# Nanobody design against a CheY-like receiver domain

The target was a CheY-like response regulator receiver domain protein from Aureimonas.

Target sequence: MRILIVEDDALIAMDLEDIVQARTGAECLLAATVDQALAHVSQGVDFALLDVNLRPAGATSQPIAERLQAIGVRFAFVTANPDQIPANMRSVPHVQKPFHHSEIEKALPRTSGGNGGLPRYAKPEAGAWATSPRHQA

Starting nanobody, numbered sequentially rather than by an antibody scheme: QVQLVESGGGVVQPGRSLRLSCAASGFTFSDYSMGWYRQAPGKQRELVAYISYLNGRTRYADSVKGRFTISRDNSKNTMYLQMNSLKPEDTAVYYCARIGGGYGGEIYWGQGTQVTVSS

Co-folded model of the target and the binder:
């Protein structure tokens, strides 16, 4: 299982990698730019954590999110500014920065016994797909 | 209140060593990954070293690999940076940083400690 982490701050990216590996045992793919992320997506990813704003200034993860939607890969945003999530993707789960590690764990696909196939978020209070209803109360 | 207090900075000759400490309070230290950033005058802040809350895994910037060692003692709420074989390019203010949870920006860090490497 391959989980993409798109984050341009190296400290945050390494923290996310450790949380993801400990929780899921997944291979983590790190990208700091849209181009790096899209290269990983082209080689196959099963899930992603996306910051919204990236470098260079003005760049966002929106092209990555659109690509993931087009190929049916689920993802969540990890961002300091959830209001900047594109309007058509506001049902996608998000974690606000700064975060406690437990908030990231809740956004990740769960695996029974710490091994096996990566589930999609089947019944997320924090929704799995941008076009899916995100929550029930 | 979250506090991160750095100490151990100073002026040293190239090739010498320093040990930085970061005393943490106001939060459950063992729940958070920690790191050291540095900022030289006129330059952007950069990550130097990272240590995981879970398993103590460490990561380093390429420029310091093999010379710097990050560690933590959860029983003392303290993180350390052992800096060996110091070079003039290591001259910077060094900031202790906490990742995740809390208020304000994406990372919380303290006021910093100056490290100057010069002959």
């Amino acid at each position: 299982m391959r989980i993409l982490i798109v984050e341009d701050d190296a400290l945050i990216a390494m923290d996310l990698e450790d949380i993801v590996q400990a929780r899921t045992g997944a291979e983590c793919l790190l990208a700091a730019t849209v181009d790096q992320a899209l290269a990983h997506v082209s080689q196959g990813v099963d899930f992603a954590l996306l910051d919204v704003n990236l470098r260079p200034a003005g760049a966002t993860s929106q092209p990555i999110a659109e690509r993931l939607q087009a190929i049916g890969v689920r993802f969540a945003f990890v961002t300091a500014n959830p209001d900047q999530i594109p309007a058509n993707m506001r049902s996608v789960p998000h974690v606000q920065k700064p975060f406690h590690h437990s908030e990231i764990e809740k956004a990740l696909p769960r695996t029974s016994g710490g091994n096996g196939g990566l589930p999609r978020y089947a019944k997320p209070e924090a929704g799995a797909w941008a076009t899916s209803p995100r929550h029930q109360a | 209140q979250v506090q991160l207090v750095e100490s151990g900075g100073g002026v040293v000759q190239p090739g010498r060593s320093l040990r930085l400490s970061c005393a943490a309070s106001g939060f459950t230290f063992s729940d958070y990954s920690m790191g050291w950033y540095r900022q030289a005058p006129g330059k952007q802040r950069e990550l130097v070293a990272y240590i995981s809350y879970l398993n103590g895994r460490t990561r380093y910037a390429d420029s310091v690999k093999g010379r710097f060692t990050i560690s933590r003692d959860n029983s003392k709420n303290t993180m350390y940076l052992q800096m060996n074989s110091l070079k003039p390019e290591d001259t910077a203010v060094y900031y202790c940083a906490r990742i995740g949870g809390g208020y304000g920006g994406e990372i919380y860090w303290g006021q910093g400690t100056q490290v100057t490497v010069s002959s």

All structures and changes in binding described here were computed predictions, not experimental observations.

## The CDR1 and CDR2 loops

The first design carried S52K in the binder's CDR2, and predicted affinity fell. A small hydroxyl side chain gave way to a long, positively charged one. Neither version could be placed reliably on the target, so no particular contact could be blamed, and the starting nanobody remained the parent sequence.

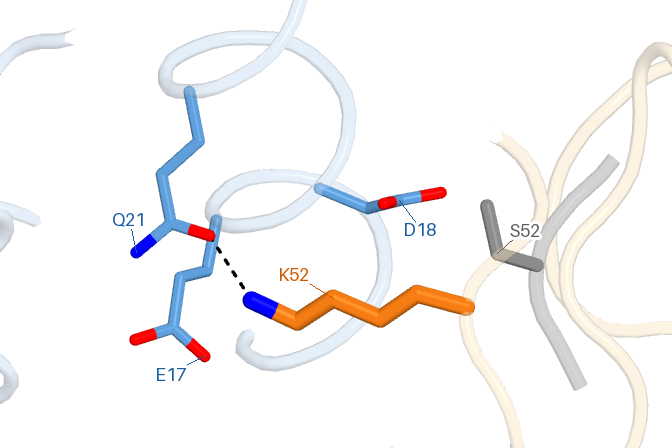
S52K is shown near target Glu17, Asp18 and Gln21, with the old side chain in gray, the new one in orange and target residues in blue. The close-ups each come from a single predicted structure, whose polar contacts are dashed; a bond that most other predictions lack is treated as absent in the text.

With D31Y in CDR1, predicted affinity stayed about level. The edit removed a negative charge and added an aromatic ring, but the binding geometry was uncertain with either residue. It was not kept.

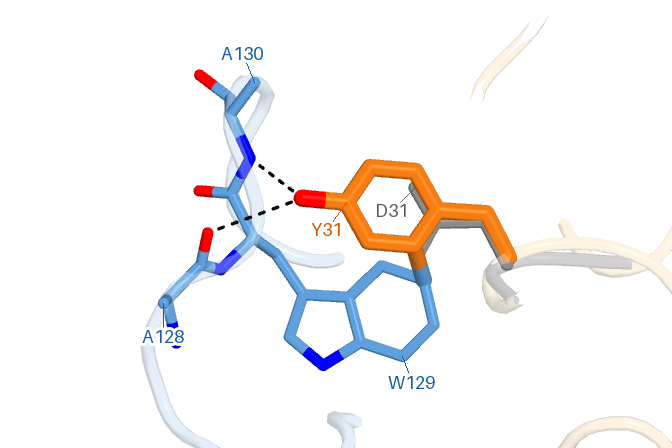
D31Y is shown with target Ala128, Trp129 and Ala130, the old binder overlaid on the new pose.

Y50R and S52R came together in CDR2, and the modelled interface deteriorated. Arginine can pair with acidic side chains, yet adding two here produced no dependable docking arrangement. Their separate effects could not be told apart, and both were dropped.

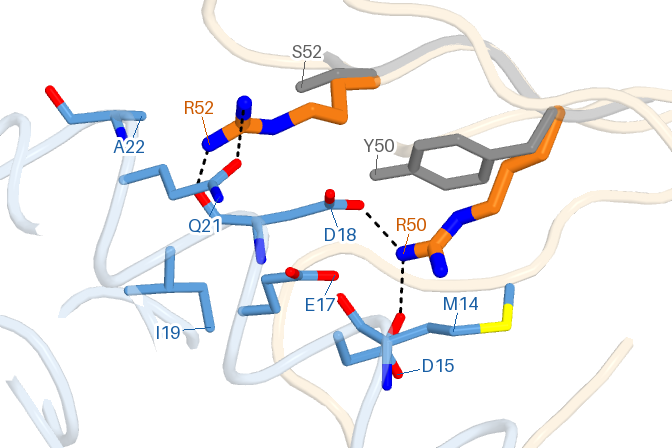
Y50R and S52R appear beside target residues including Met14, Asp15, Glu17 and Asp18.

Pairing S52G with Y53S made little difference to predicted affinity. Both edits trimmed CDR2, removing the side chain at position 52 and the ring at 53. There were still no trustworthy contacts to compare, and the parent sequence stayed as it was.

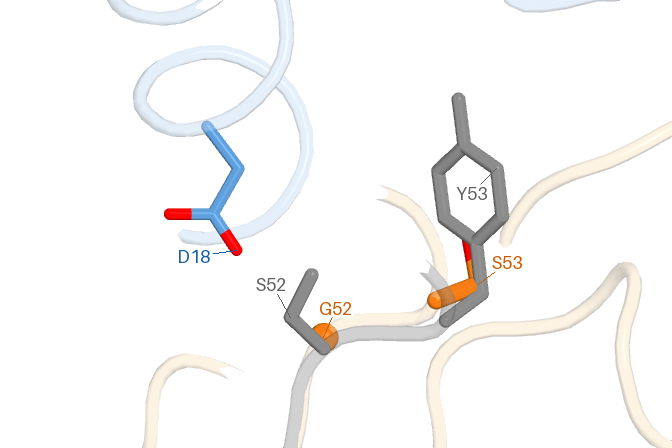
S52G and Y53S are drawn with target Asp18.

The next design combined D31I and S33Y, which lowered predicted affinity. CDR1 became bulkier and more hydrophobic, but the complex was too poorly defined to show whether either property was the problem. Neither edit was carried forward.

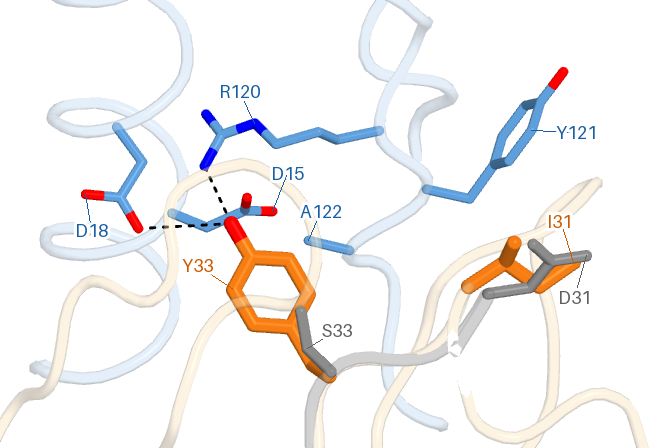
D31I and S33Y are shown with target Asp15, Asp18, Arg120, Tyr121 and Ala122.

## CDR3 and its neighbouring loops

G101Y left the modelled interface about as good as before. It put a large ring into the glycine-rich stretch of CDR3, where it might have added packing or limited flexibility. The nanobody still found no settled position, and Gly101 was retained.

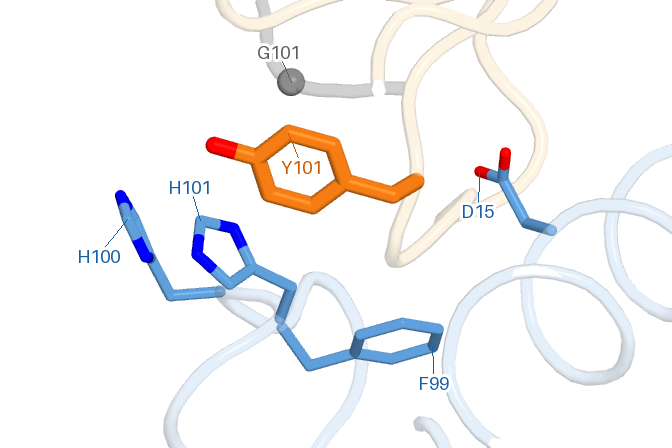
G101Y appears alongside target Asp15, Phe99, His100 and His101.

When F29V in CDR1 was combined with G100D in CDR3, predicted affinity held steady. One edit shrank a hydrophobic side chain and the other introduced an acid. The placement remained too uncertain to interpret, and the pair was set aside.

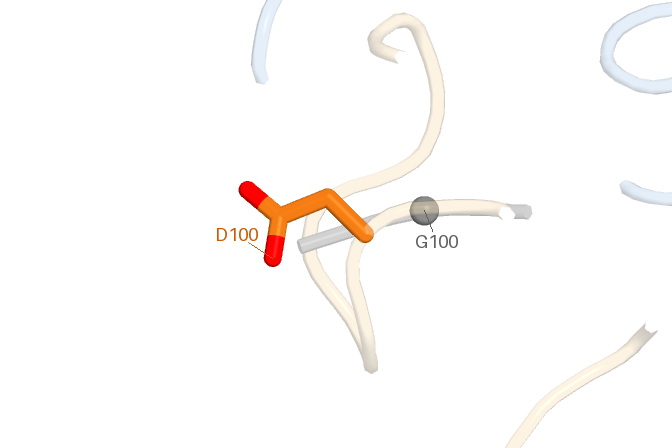
G100D is shown with no target residue close enough to draw.

I107H, toward the end of CDR3, brought no appreciable change in predicted affinity. A branched hydrocarbon became a more polar ring, with no reliable picture of what either touched. The parent sequence kept Ile107.

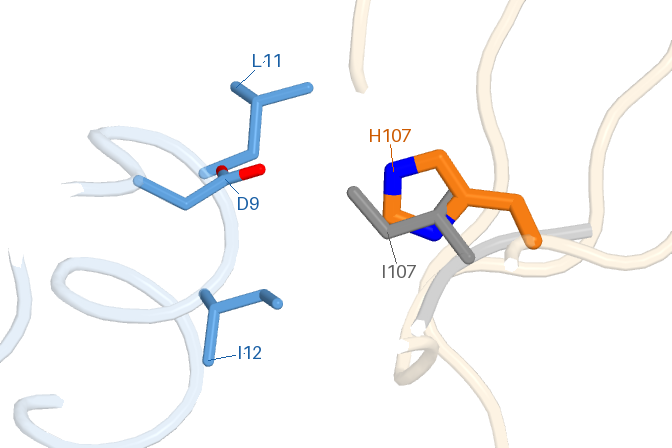
I107H is drawn with target Asp9, Leu11 and Ile12.

Back in CDR2, S52H made the modelled interface deteriorate and was discarded. Again the contacts were unresolved. However, lysine, histidine and arginine (the last alongside Y50R) had now all appeared at position 52 in poorer designs, while glycine (alongside Y53S) had been tolerated. A reasonable inference was that this position had little room for a large side chain.

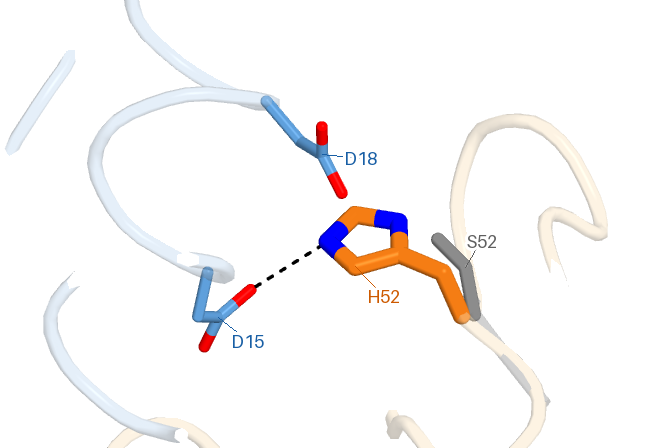
S52H is shown beside target Asp15 and Asp18.

With R59H in CDR2 and I99W in CDR3, predicted affinity dropped. The design gave up a positive charge at one site and gained considerable bulk at the other. Either could have been costly, but without a credible complex the cause stayed open. The starting nanobody was still the parent sequence.

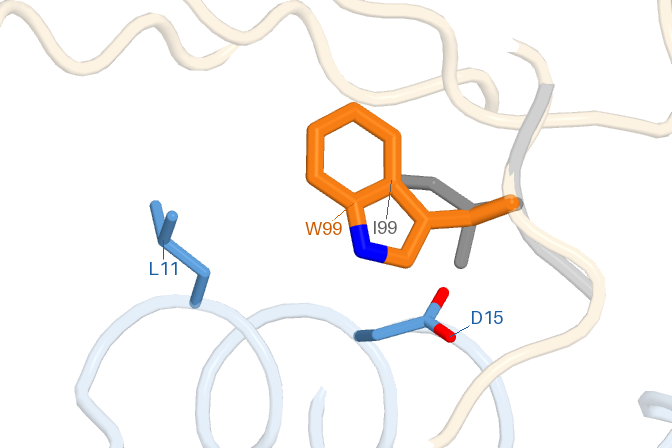
I99W appears with target Leu11 and Asp15.

## Loop positions 29, 53 and 103

F29V was tried again, this time with Y53R, and predicted affinity rose sharply. The nanobody now took up a definable position, in which its Arg53 formed a salt bridge with Asp15 on a target helix. Binder Val29 made no consistent contact with the target.

A long, positive side chain suited this helix, which also carried the acidic Glu17 and Asp18. That made Y53R the likelier contributor, especially as F29V had brought no gain alongside G100D. Neither edit was tested alone, though, and Val29 could have helped indirectly by reshaping CDR1. Both entered the new parent sequence.

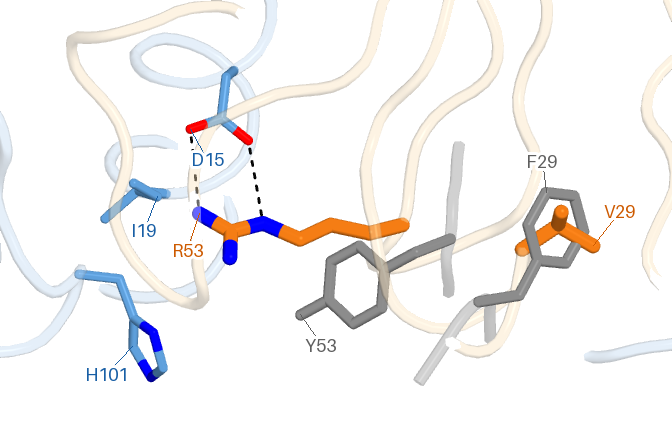
Y53R and F29V are shown with target Asp15, Ile19 and His101.

On that background, Y103D in CDR3 improved the modelled interface. Binder Tyr103 had rested against target Pro98, Phe99 and His100, whereas Asp103 had no persistent partner. The nanobody shifted and gave up further interactions: the hydrogen bond from its Tyr37 to target Asp9, the backbone hydrogen bond between its Gly104 and target Phe99, and the contact of its Glu106 with target Pro98.

In exchange, binder Tyr50 settled against target Asp18, and binder Leu54 against target Ile19 and His101. The benefit therefore seemed indirect. Releasing CDR3 from the target's Pro98 loop may have let CDR2 sit more snugly on the helix. Y103D joined F29V and Y53R in the parent sequence.

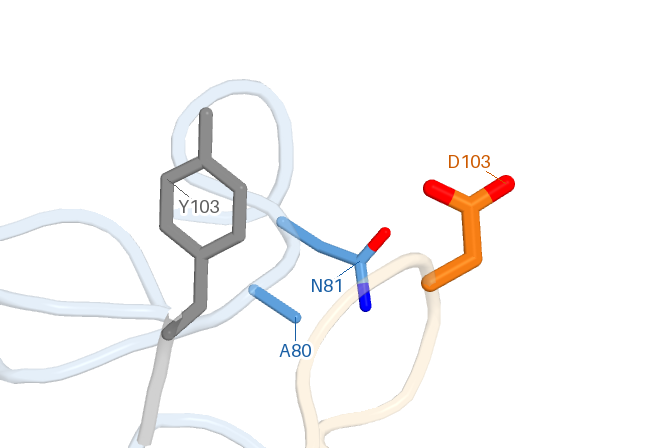
Y103D is drawn near target Ala80 and Asn81.

## The loop bases and the CDR2 face

G35I and A97N, at the bases of CDR1 and CDR3, sent predicted affinity steeply down. In the parent sequence, Gly35 and Ala97 had each only grazed target Leu11. After the edits, the nanobody could no longer be docked with confidence. The two small residues probably left a hollow for the leucine that larger ones would fill, although this design could not apportion the damage. Both edits were rejected.

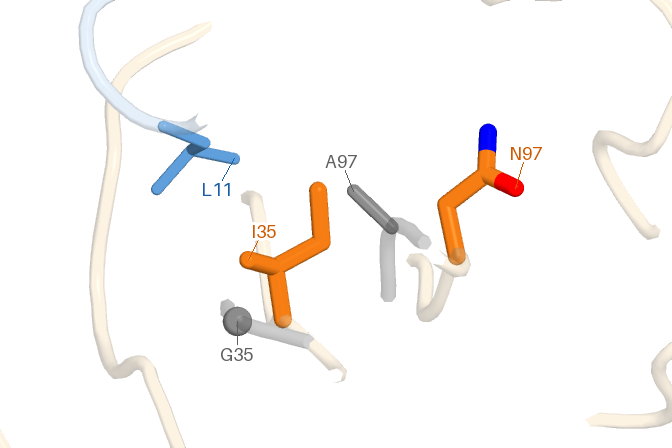
G35I and A97N are shown with target Leu11.

The modelled interface deteriorated with Y50N in CDR2 and R98M in CDR3. Binder Tyr50 had lain across target Leu11, Met14 and Asp18 and hydrogen-bonded to Asp18, while the shorter Asn50 reached only Leu11. Binder position 98 brushed Leu11 whether it was arginine or methionine.

The nanobody also moved, bringing its Leu47 against target Leu11, but this did not make up the loss. Tyrosine offered both a ring for the hydrophobic patch and a hydroxyl for the neighbouring acid, so its removal was the more plausible cause. A contribution from R98M could not be excluded, and neither edit was kept.

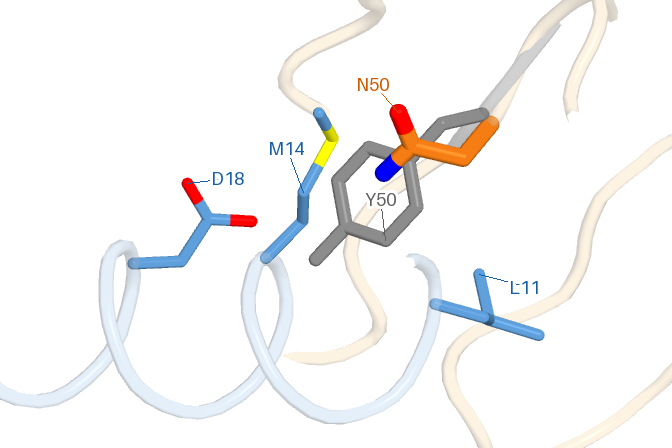
Y50N appears with target Leu11, Met14 and Asp18.

A97I on its own caused a large fall in predicted affinity. The light contact between binder Ala97 and target Leu11 gave way to a complex with no reliable orientation. This single edit supported the idea that position 97 had to stay small: isoleucine is normally a good partner for leucine, but here it presumably took up space that the leucine needed. Ala97 stayed.

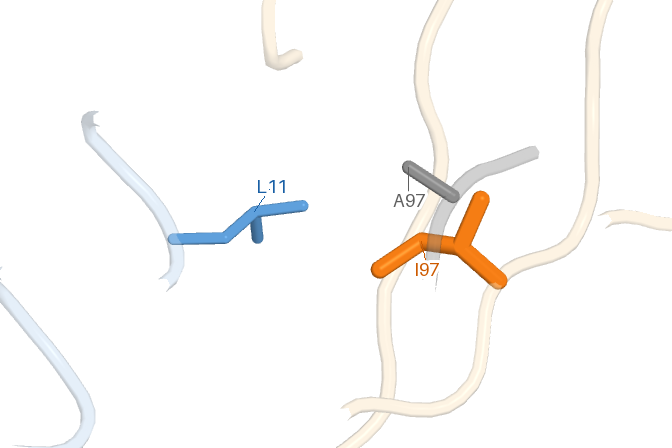
A97I is drawn beside target Leu11.

Combining R59Q in CDR2 with R98A in CDR3 reduced predicted affinity. Binder Arg59 had leaned on target Met14 and Trp129 while forming salt bridges with Glu17 and Asp18. Gln59 preserved the packing but, being neutral, lost the salt bridges. Binder Ala98 made the same marginal contact with target Leu11 as the arginine had.

As the nanobody shifted, its Tyr37 regained the hydrogen bond to target Asp9, and its Gly104 regained the backbone bond to target Phe99. These apparently could not replace the charge pairing at position 59, though the effect of R98A was not isolated. The parent sequence was unchanged.

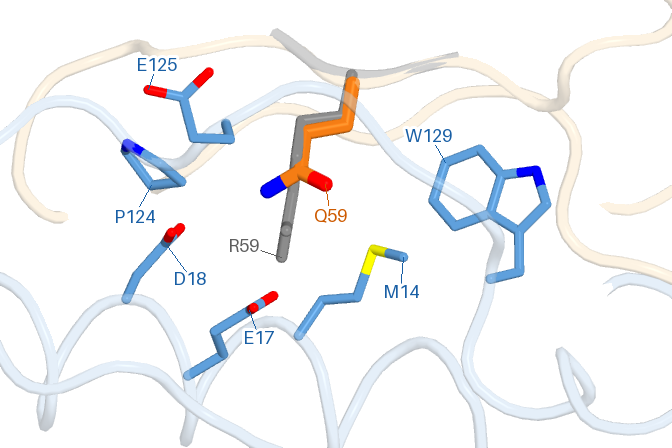
R59Q is shown with target residues including Met14, Glu17, Asp18 and Trp129.

After R53K in CDR2, predicted affinity fell. Binder Arg53 had both paired with target Asp15 and donated a hydrogen bond to the backbone of target Phe99. Lys53 did neither and lay against target His101 instead.

The change spread across the interface. Binder Asp103 gained backbone hydrogen bonding with target Phe99 and His101, plus contact with His100. Meanwhile, binder Ser33 lost its packing against target Asp15, binder Leu54 left target Ile19, and binder Arg59 lost its salt bridge to target Asp18. Positive charge alone seemed insufficient, probably because arginine's broad guanidinium group could link two partners in a way that lysine's amine did not. Arg53 was retained.

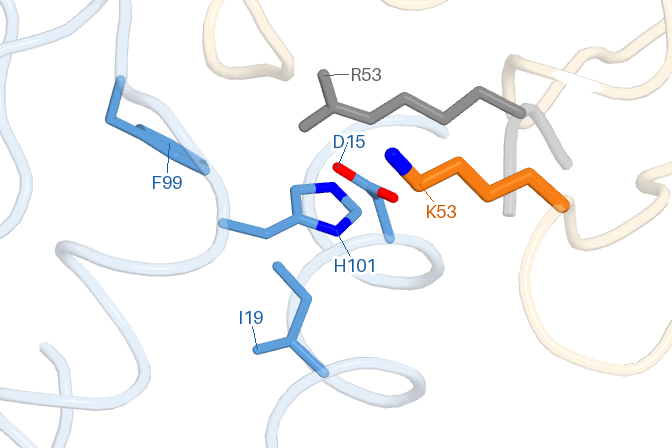
R53K appears with target Asp15, Ile19, Phe99 and His101.

## The whole interface

The best design overall carried F29V, Y53R and Y103D. Its predicted affinity was far above that of the starting nanobody, although confidence in the modelled interface was only moderate.

Final sequence: QVQLVESGGGVVQPGRSLRLSCAASGFTVSDYSMGWYRQAPGKQRELVAYISRLNGRTRYADSVKGRFTISRDNSKNTMYLQMNSLKPEDTAVYYCARIGGGDGGEIYWGQGTQVTVSS

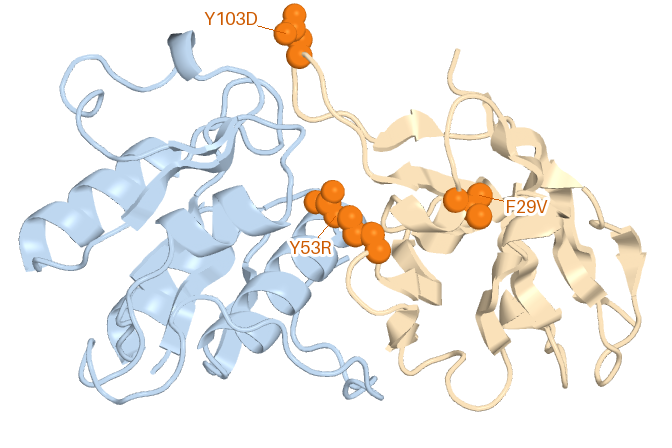
The whole final complex is shown with the target in pale blue, the binder in pale orange and the side chains that differ from the start as orange spheres.

The predictions favored a binder that matched both the acidic and the hydrophobic parts of one target helix. For the acids, that meant arginines in specific places: binder Arg53 for target Asp15, Arg57 for Asp18, and Arg59 for Glu17 and Asp18. Small hydroxyl residues completed the network, with binder Ser33 hydrogen-bonding to target Asp15 and binder Ser52 to target Asp18.

The target's Ala10, Leu11, Ile12 and Met14 were covered by aromatic and aliphatic side chains: binder Tyr37, Leu47, Tyr50, Ile99 and Ile107. Binder Leu54 extended that cover to target Ile19 and His101. Several of these roles rested on the final model alone, without a single edit to test them.

The predictions also favored keeping the binder small opposite target Leu11, clearly at Ala97 and possibly at Gly35, and preferred aspartate to tyrosine at binder position 103. They argued against lysine at 53, against large residues at 52 in the starting background and, from paired edits only, against giving up Tyr50 or Arg59. Extra CDR3 contacts around target Phe99 were not favored when they came with a looser fit of CDR2 on the helix.